# Fitting a minibinder to an Hpt domain

The surface covered by this binder was a mostly helical face of the Hpt domain protein from Planctomycetes bacterium K23_9, where hydrophobic side chains and a glycine lay among charged and polar residues. The binder, 70 residues long, met it with two helices. Every structure and binding outcome here was computed, and none was measured.

Target sequence: MTVAASPKSESIIDIDQALTFTGGDPEMLLSVAELFSEEGPLQLQAIGQSIDDVDAAGIQRTAHQLKGSVVIFGADRTAKAALDVEMMARSGDLSEISNAWMALQSEMKKLFAELKELPDRLASSNEDQIK

Starting binder: QKSSSGRLSSEELRRLMRKQLQQAADVFSEILDALRREDEDDEEKRERYKEEFREILKEIKDLLKELRRQ

Here is the predicted structure of the unmutated complex.
């Protein structure tokens, strides 16, 4: 019997994956999250500036970097949105860049909100998951 | 108190950590690109990149602990 799964995960952050990338160390994950909460908005601003400048190489480079950053948190939806921006810049076809950019901004906003809750999730997950 | 790390300001420490995080992110994005290309011959290289990434994050963690103590 299969439990009716939601069409998508409620969470942007995949804690198990993020812990795997940070060596199973919750303090490391929280430290990286704190740093990214400051760095992520700057990376978004850099992408936006490159789009305004119609700088395809800049868009590709900055989206590539953001993609790697968000995967640290297991944020596959956010990484896919960054990949879409990166691939458009790589191809040189920027006709859909405004839509891809808006989608990336929307996913990043959700990621930032979840990063603020991450300490509570890790504390709750640790208590609930220990058996 | 700390000995050698007391020479860097909190702002300089955060700047260094941001640069190290950017380097780790670049490595991770390269790993994802390699996985998308399905380069099966480089699985050992991918595992080495993951270990390098983990080492960079450990250094970032140590710097962040130092910053919090200030």
């Amino acid at each position: 019997m299969t439990v009716a799964a939601s069409p998508k995960s409620e969470s942007i952050i995949d804690i198990d994956q993020a812990l795997t990338f940070t060596g199973g160390d919750p303090e490391m994950l929280l430290s990286v999250a704190e740093l990214f909460s400051e760095e992520g908005p700057l990376q978004l601003q850099a992408i936006g500036q490159s789009i305004d400048d119609v700088d395809a190489a800049g868009i590709q480079r900055t989206a590539h970097q953001l993609k790697g950053s968000v995967v640290i948190f297991g944020a596959d939806r956010t990484a896919k949105a960054a990949l879409d921006v990166e691939m458009m810049a790589r191809s040189g076809d920027l006709s859909e860049i405004s839509n891809a950019w808006m989608a990336l901004q929307s996913e990043m906003k959700k990621l930032f909100a979840e990063l603020k809750e991450l300490p509570d999730r890790l504390a709750s997950s640790n208590e609930d998951q220990i058996k | 108190q700390k000995s050698s790390s007391g020479r860097l300001s909190s702002e300089e420490l955060r700047r260094l950590m941001r640069k190290q995080l950017q380097q780790a992110a670049d490595v991770f994005s390269e790993i994802l690109d390699a996985l998308r290309r399905e380069d099966e011959d480089d699985e050992e290289k991918r595992e080495r990149y993951k270990e390098e990434f983990r080492e960079i994050l450990k250094e970032i963690k140590d710097l962040l602990k130092e910053l919090r103590r200030q």

Initially, the binder's first helix ran from the target's Glu34, Glu38 and Glu39, past Leu35 and Gly68, to Lys67 and Leu83. Its second helix lay near the target's Met28 and Ser31. Mutations and headings refer to binder positions, and the baseline was always the best design so far.

## 1. Positions 18 and 29

Arg18→Leu + Ser29→Asp versus the baseline: predicted weaker. Arg18 had formed salt bridges with the target's Glu38 and Glu39, while Ser29 hydrogen-bonded to its His64 and Lys67. Leucine cannot pair with an acid, but the variant could not be placed reliably, so neither mutation could be singled out.

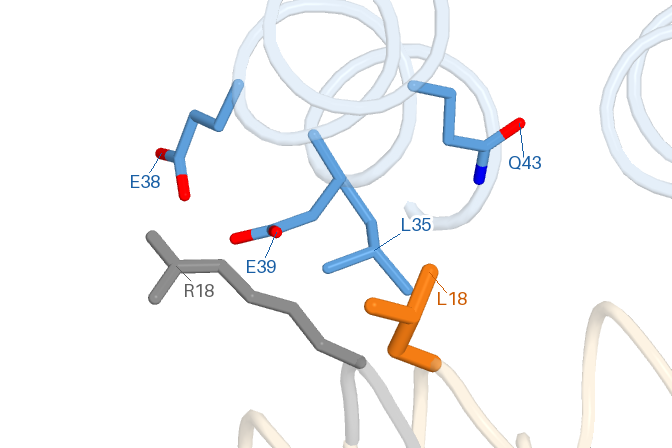
Arg18→Leu near the target's Glu38 and Glu39, with the old side chain gray, the new one orange and target residues blue. Dashes in these pictures mark polar contacts in a single prediction; a bond that most other predictions lack is treated as absent in the text.

## 2. Positions 14 and 68

We evaluated Arg14→Glu + Arg68→Glu, and this binder was predicted to bind more weakly than the baseline. Arg14 had paired with the target's Glu34 and Glu38, whereas Arg68 only grazed its Ser31. Charge repulsion at position 14 was plausible, though the new pose was uncertain.

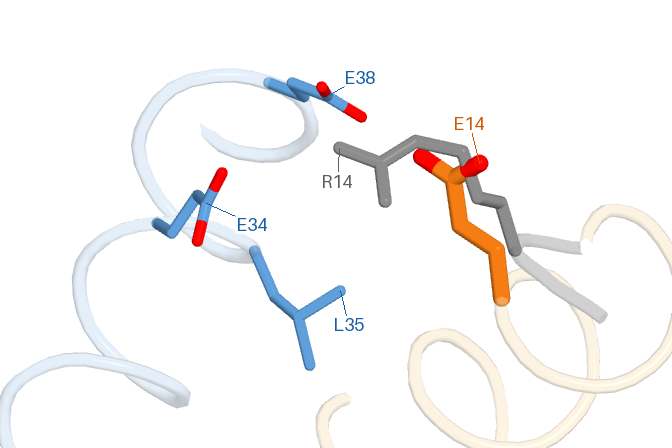
Arg14→Glu beside the target's Glu34, Leu35 and Glu38.

## 3. Positions 18 and 68

With Arg18→Phe + Arg68→Val introduced, predicted affinity fell. No dependable pose emerged. As in step 1, an uncharged residue replaced the arginine bridging the target's Glu38 and Glu39, suggesting that this acidic patch preferred a positive partner.

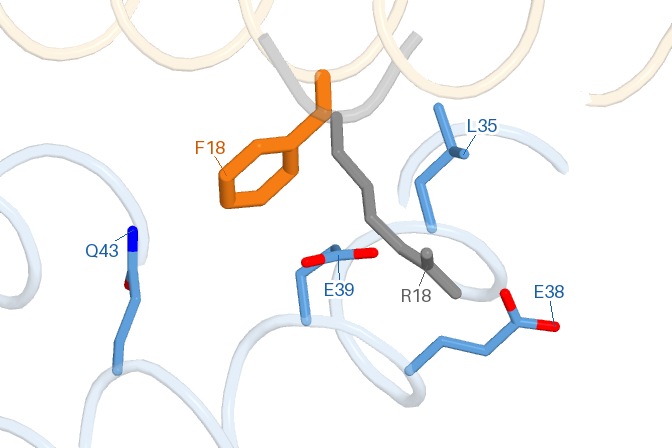
Arg18→Phe near the target's Glu38 and Glu39.

## 4. Positions 54 and 61

Arg54→His + Lys61→Asp versus the baseline: predicted stronger. Arg54 had hardly reached the target's Thr20, but His54 packed against its Met28. Asp61 kept a Met28 contact and hydrogen-bonded to the target's Ser31, although the former salt bridge with target Asp25 became a meeting of like charges.

The binder's Lys58 also settled on Met28, while its Arg18 and Gln22 lost polar links to the target's Glu38 and Glu39, respectively. A closer fit around Met28 may have outweighed those costs. Both mutations entered the baseline.

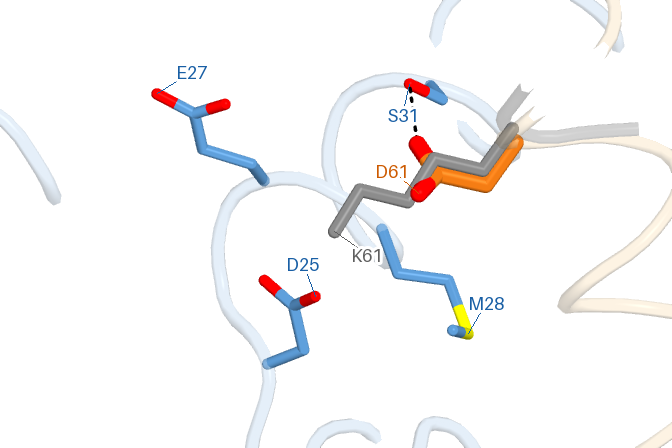
Lys61→Asp among the target's Asp25, Met28 and Ser31.

## 5. Positions 14, 18 and 36

We evaluated Arg14→Phe + Arg18→Lys + Arg36→Phe, and modelled binding was weaker than the baseline's. Arg14 had been skimming the target's Glu38, Arg18 pairing with Glu39, and Arg36 resting on Leu83. Keeping a positive charge at 18 was insufficient in this combination, whose pose remained unresolved.

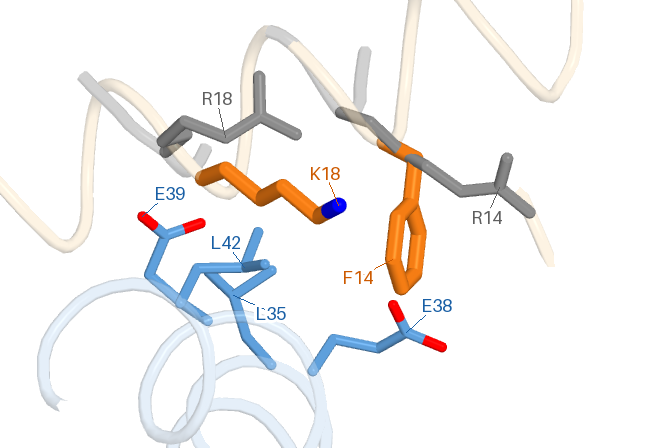
Arg18→Lys and Arg14→Phe near the target's Leu35, Glu38 and Glu39.

## 6. Positions 25 and 30

With Ala25→Tyr + Glu30→Asp introduced, computed affinity fell. Ala25 had sat against the target's Gln65, Gly68 and Ser69, and Glu30 had no steady partner. Tyrosine needs far more room than alanine, but without a trustworthy pose the cause stayed unknown.

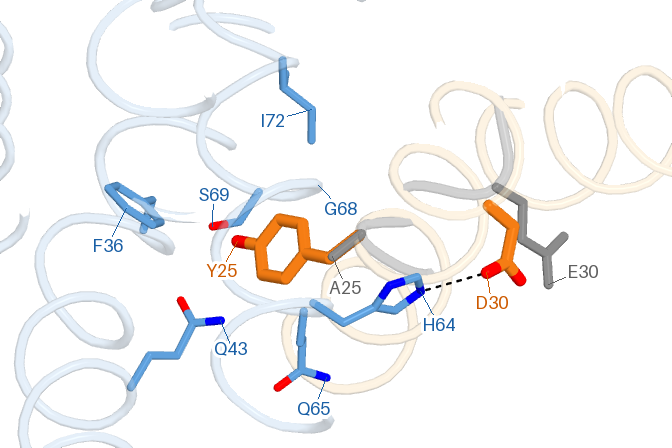
Ala25→Tyr and Glu30→Asp near the target's His64, Gln65, Gly68 and Ser69.

## 7. Positions 26 and 29

Asp26→Glu + Ser29→Ala versus the baseline: predicted weaker. Asp26 had hydrogen-bonded to the target's Gln65, which Glu26 merely brushed. Ala29 still touched the target's His64 but, lacking a hydroxyl, lost serine's bonds to the His64 and Gly68 backbone. Those missing bonds may have mattered here.

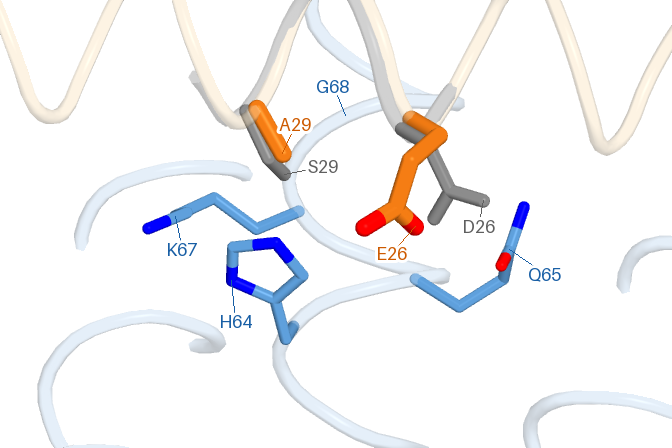
Ser29→Ala and Asp26→Glu beside the target's His64, Gln65 and Gly68.

## 8. Positions 17, 25 and 61

We evaluated Met17→Leu + Ala25→Pro + Asp61→Gln, and this binder was expected to bind far more weakly than the baseline. The original residues had contacted the target around Leu35, Gly68 and Ser31, respectively. Proline disrupts a helix's backbone hydrogen bonding, making it a suspect, but there was no reliable pose to inspect.

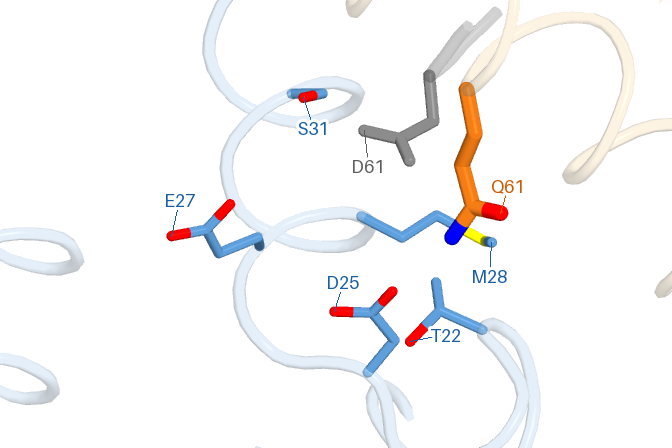
Asp61→Gln, laid onto the earlier design's pose, near the target's Asp25, Met28 and Ser31.

## 9. Positions 36 and 57

With Arg36→Leu + Leu57→Tyr introduced, predicted affinity fell. Leu36 preserved the contact with the target's Leu83. Leu57, however, had nestled against the target's Val32 and Ile72, and Tyr57 only grazed Phe21. The binder's Phe53, His54 and Lys58 lost packing too, suggesting that the larger ring unseated the second helix.

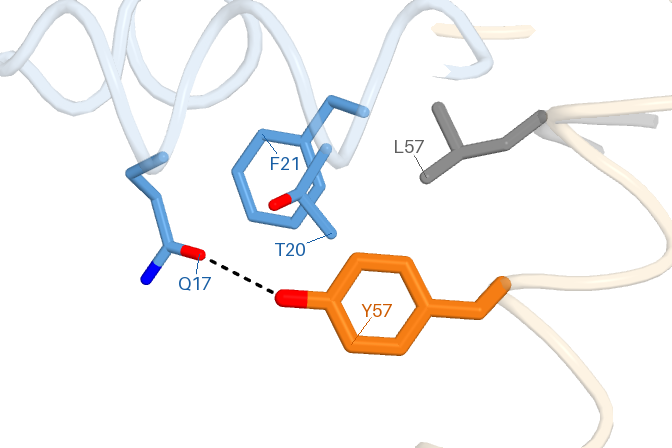
Leu57→Tyr near the target's Thr20 and Phe21, with the old binder laid onto the new pose.

## 10. Positions 25, 30 and 64

Ala25→Tyr + Glu30→Asp + Leu64→Tyr versus the baseline: predicted far stronger. Tyr25 kept alanine's contacts and extended to the target's Gln43 and Ile72, while Asp30 gained a hydrogen bond to its His64. Leu64 had touched only the target's Ser31; Tyr64 also covered Leu35 and hydrogen-bonded to Glu34, suiting a spot both greasy and polar.

Only Leu64→Tyr separated this variant from step 6, so it made the difference in this combination, although it was never tried alone. All three mutations joined the baseline.

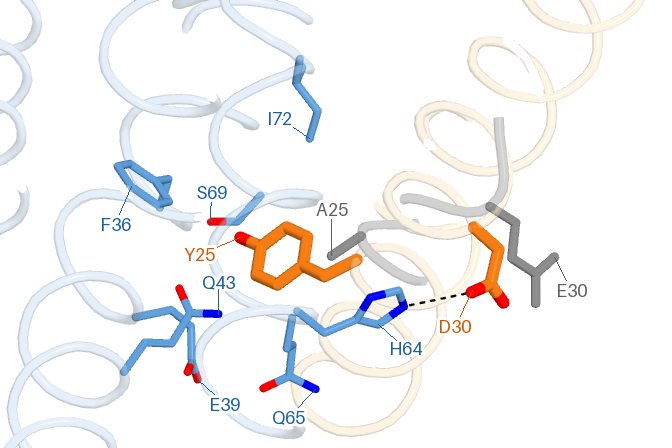
Ala25→Tyr and Glu30→Asp near the target's Gln43, His64, Gln65 and Ile72.

## 11. Positions 22, 26 and 29

We evaluated Gln22→Leu + Asp26→Glu + Ser29→Ala, and this binder was predicted to bind about as strongly as the baseline. Leu22 kept the backbone hydrogen bond to the target's Gln65 and added packing on Glu39 and Gln65. Glu26 stayed against Gln65, while Ala29 gave up hydrogen bonds to the target's His64. New packing perhaps offset that loss, and the baseline stood.

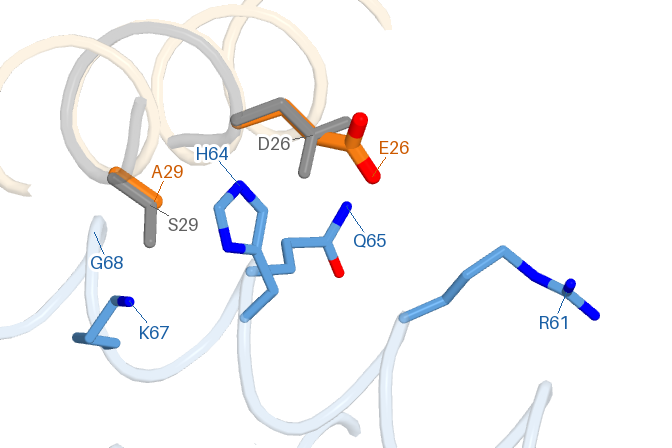
Ser29→Ala and Asp26→Glu near the target's Arg61, His64 and Gln65.

## 12. Positions 18, 28 and 60

With Arg18→Tyr + Phe28→Ser + Ile60→Val introduced, modelled affinity fell sharply. Tyr18 traded the salt bridge with the target's Glu39 for packing and a hydrogen bond to Glu38. Ser28 bonded to the backbone of the target's Gly68 but no longer covered Ile72 as phenylalanine had. Position 60 remained marginal. The new hydrogen bonds apparently could not replace the lost ring and charge.

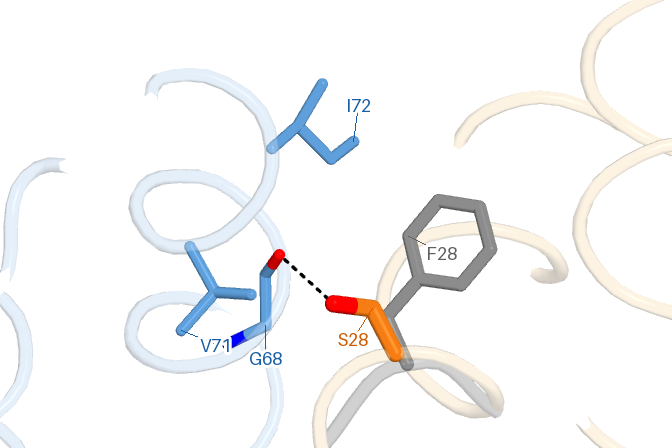
Phe28→Ser facing the target's Gly68, Val71 and Ile72.

## 13. Positions 21, 32 and 53

Leu21→Ser + Leu32→Phe + Phe53→Tyr versus the baseline: predicted far weaker. Ser21 largely abandoned leucine's packing on the target's Leu35. Phe32 retained the target's Lys67 and Val71 and added Ala79, and Tyr53 stayed on its Phe21. Uncovering Leu35 seemed the likeliest cost, though it was not isolated.

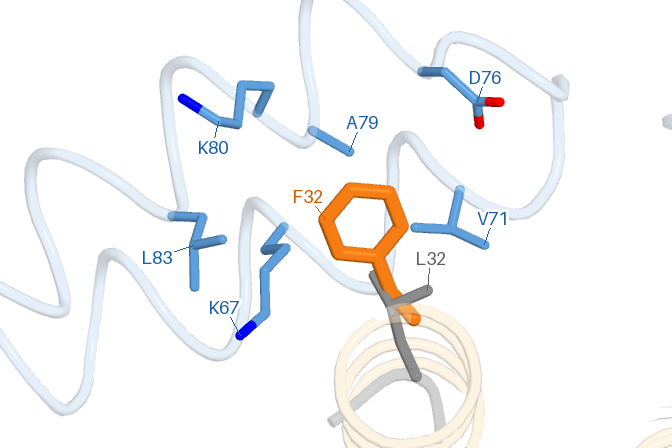
Leu32→Phe near the target's Lys67, Val71 and Ala79.

## 14. Positions 26 and 58

We evaluated Asp26→Glu + Lys58→Ile, and computed binding was much weaker than the baseline's. The new residues kept their predecessors' packing on the target's Gln65 and Met28, respectively. Elsewhere, the binder's Gln22 lost its backbone bond to Gln65, and its Arg36 left the target's Leu83. These small shifts did not readily explain so large a drop.

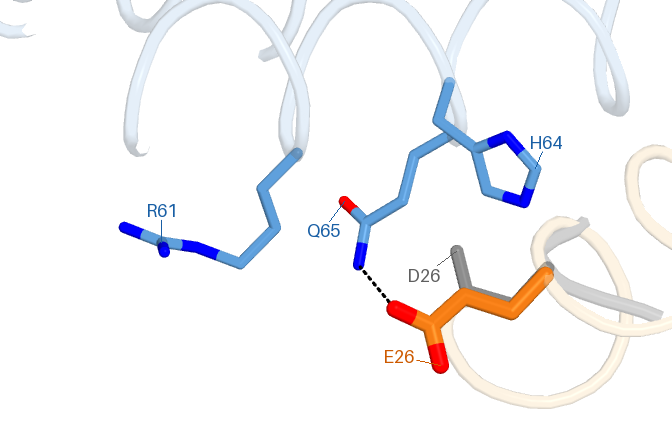
Asp26→Glu beside the target's Arg61, His64 and Gln65.

## 15. Positions 29 and 32

With Ser29→Ala + Leu32→Ser introduced, predicted affinity fell. Ala29 again lost the hydrogen bonds to the target's His64. Leu32 had lain on the target's Lys67 and Val71, but Ser32 scarcely reached Val71. Since Ala29 was tolerated in step 11, the lost hydrophobic packing probably contributed.

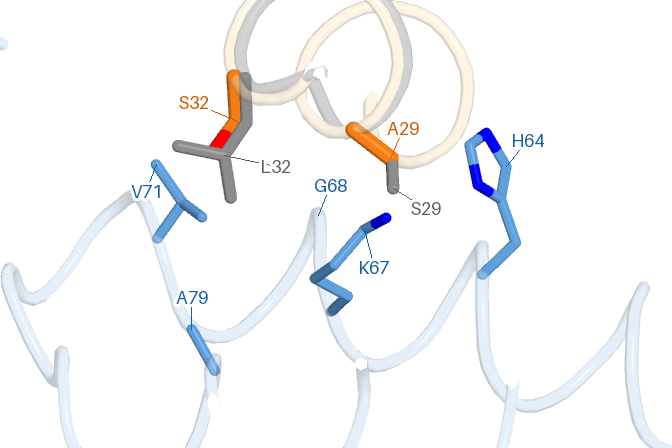
Ser29→Ala and Leu32→Ser near the target's His64, Lys67 and Val71.

## 16. Positions 22 and 58

Gln22→Leu + Lys58→Ile versus the baseline: predicted roughly equivalent. Leu22 again added packing on the target's Glu39 and Gln65, and Ile58 replaced lysine against its Met28. Ile58 alone therefore seemed unlikely to explain step 14, unless Leu22 was compensating here. The baseline was kept.

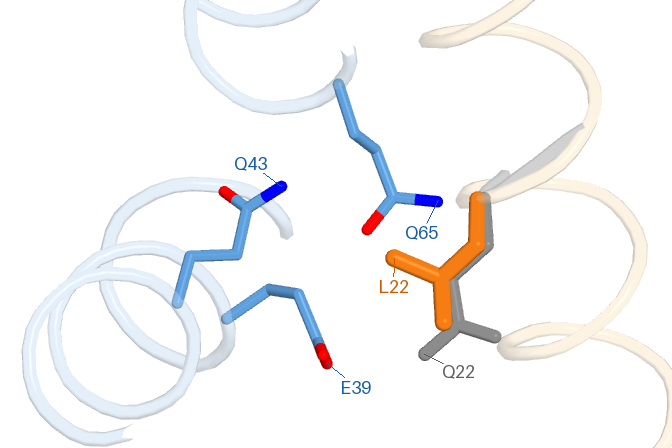
Gln22→Leu among the target's Glu39, Gln43 and Gln65.

## What the target wanted

The best design came from step 10 and carried Arg54→His + Lys61→Asp + Ala25→Tyr + Glu30→Asp + Leu64→Tyr. Its interface was confidently modelled, and its predicted binding was far stronger than the starting binder's.

Final binder: QKSSSGRLSSEELRRLMRKQLQQAYDVFSDILDALRREDEDDEEKRERYKEEFHEILKEIDDLYKELRRQ

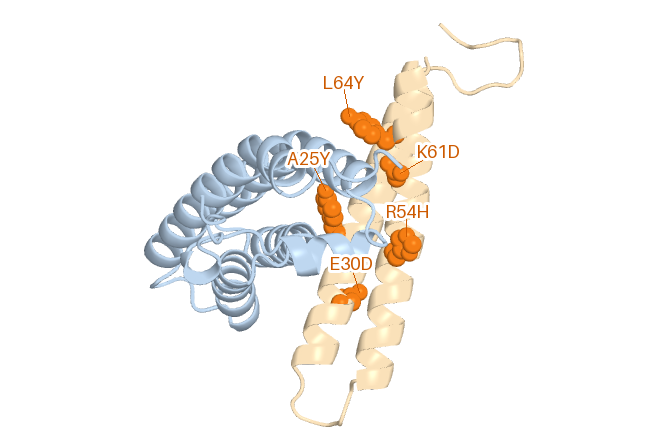
The whole final complex, with the target pale blue, the binder pale orange and side chains that differ from the start as orange spheres.

The predictions favored a hydrophobic center: binder Leu21 on target Leu35, Phe28 over Gly68 and Ile72, Leu32 on Val71, and Leu57 against Phe21, Val32 and Ile72. They favored tyrosine at binder position 25 when accompanied by Asp30 and by Tyr64, whose ring and hydroxyl suited the target's Leu35 and Glu34.

Around that center, the preferred design placed Arg18 against the target's Glu39, Ser29 and Asp30 against its His64, and His54 and Asp61 around its Met28 and Ser31. Binder Asp33 paired with target Lys67, though it was never varied.

Since mutations always came in groups, the cautions were inferences. The predictions argued against serine at binder positions 21, 28 or 32, tyrosine at 57, proline at 25, and replacing Arg18.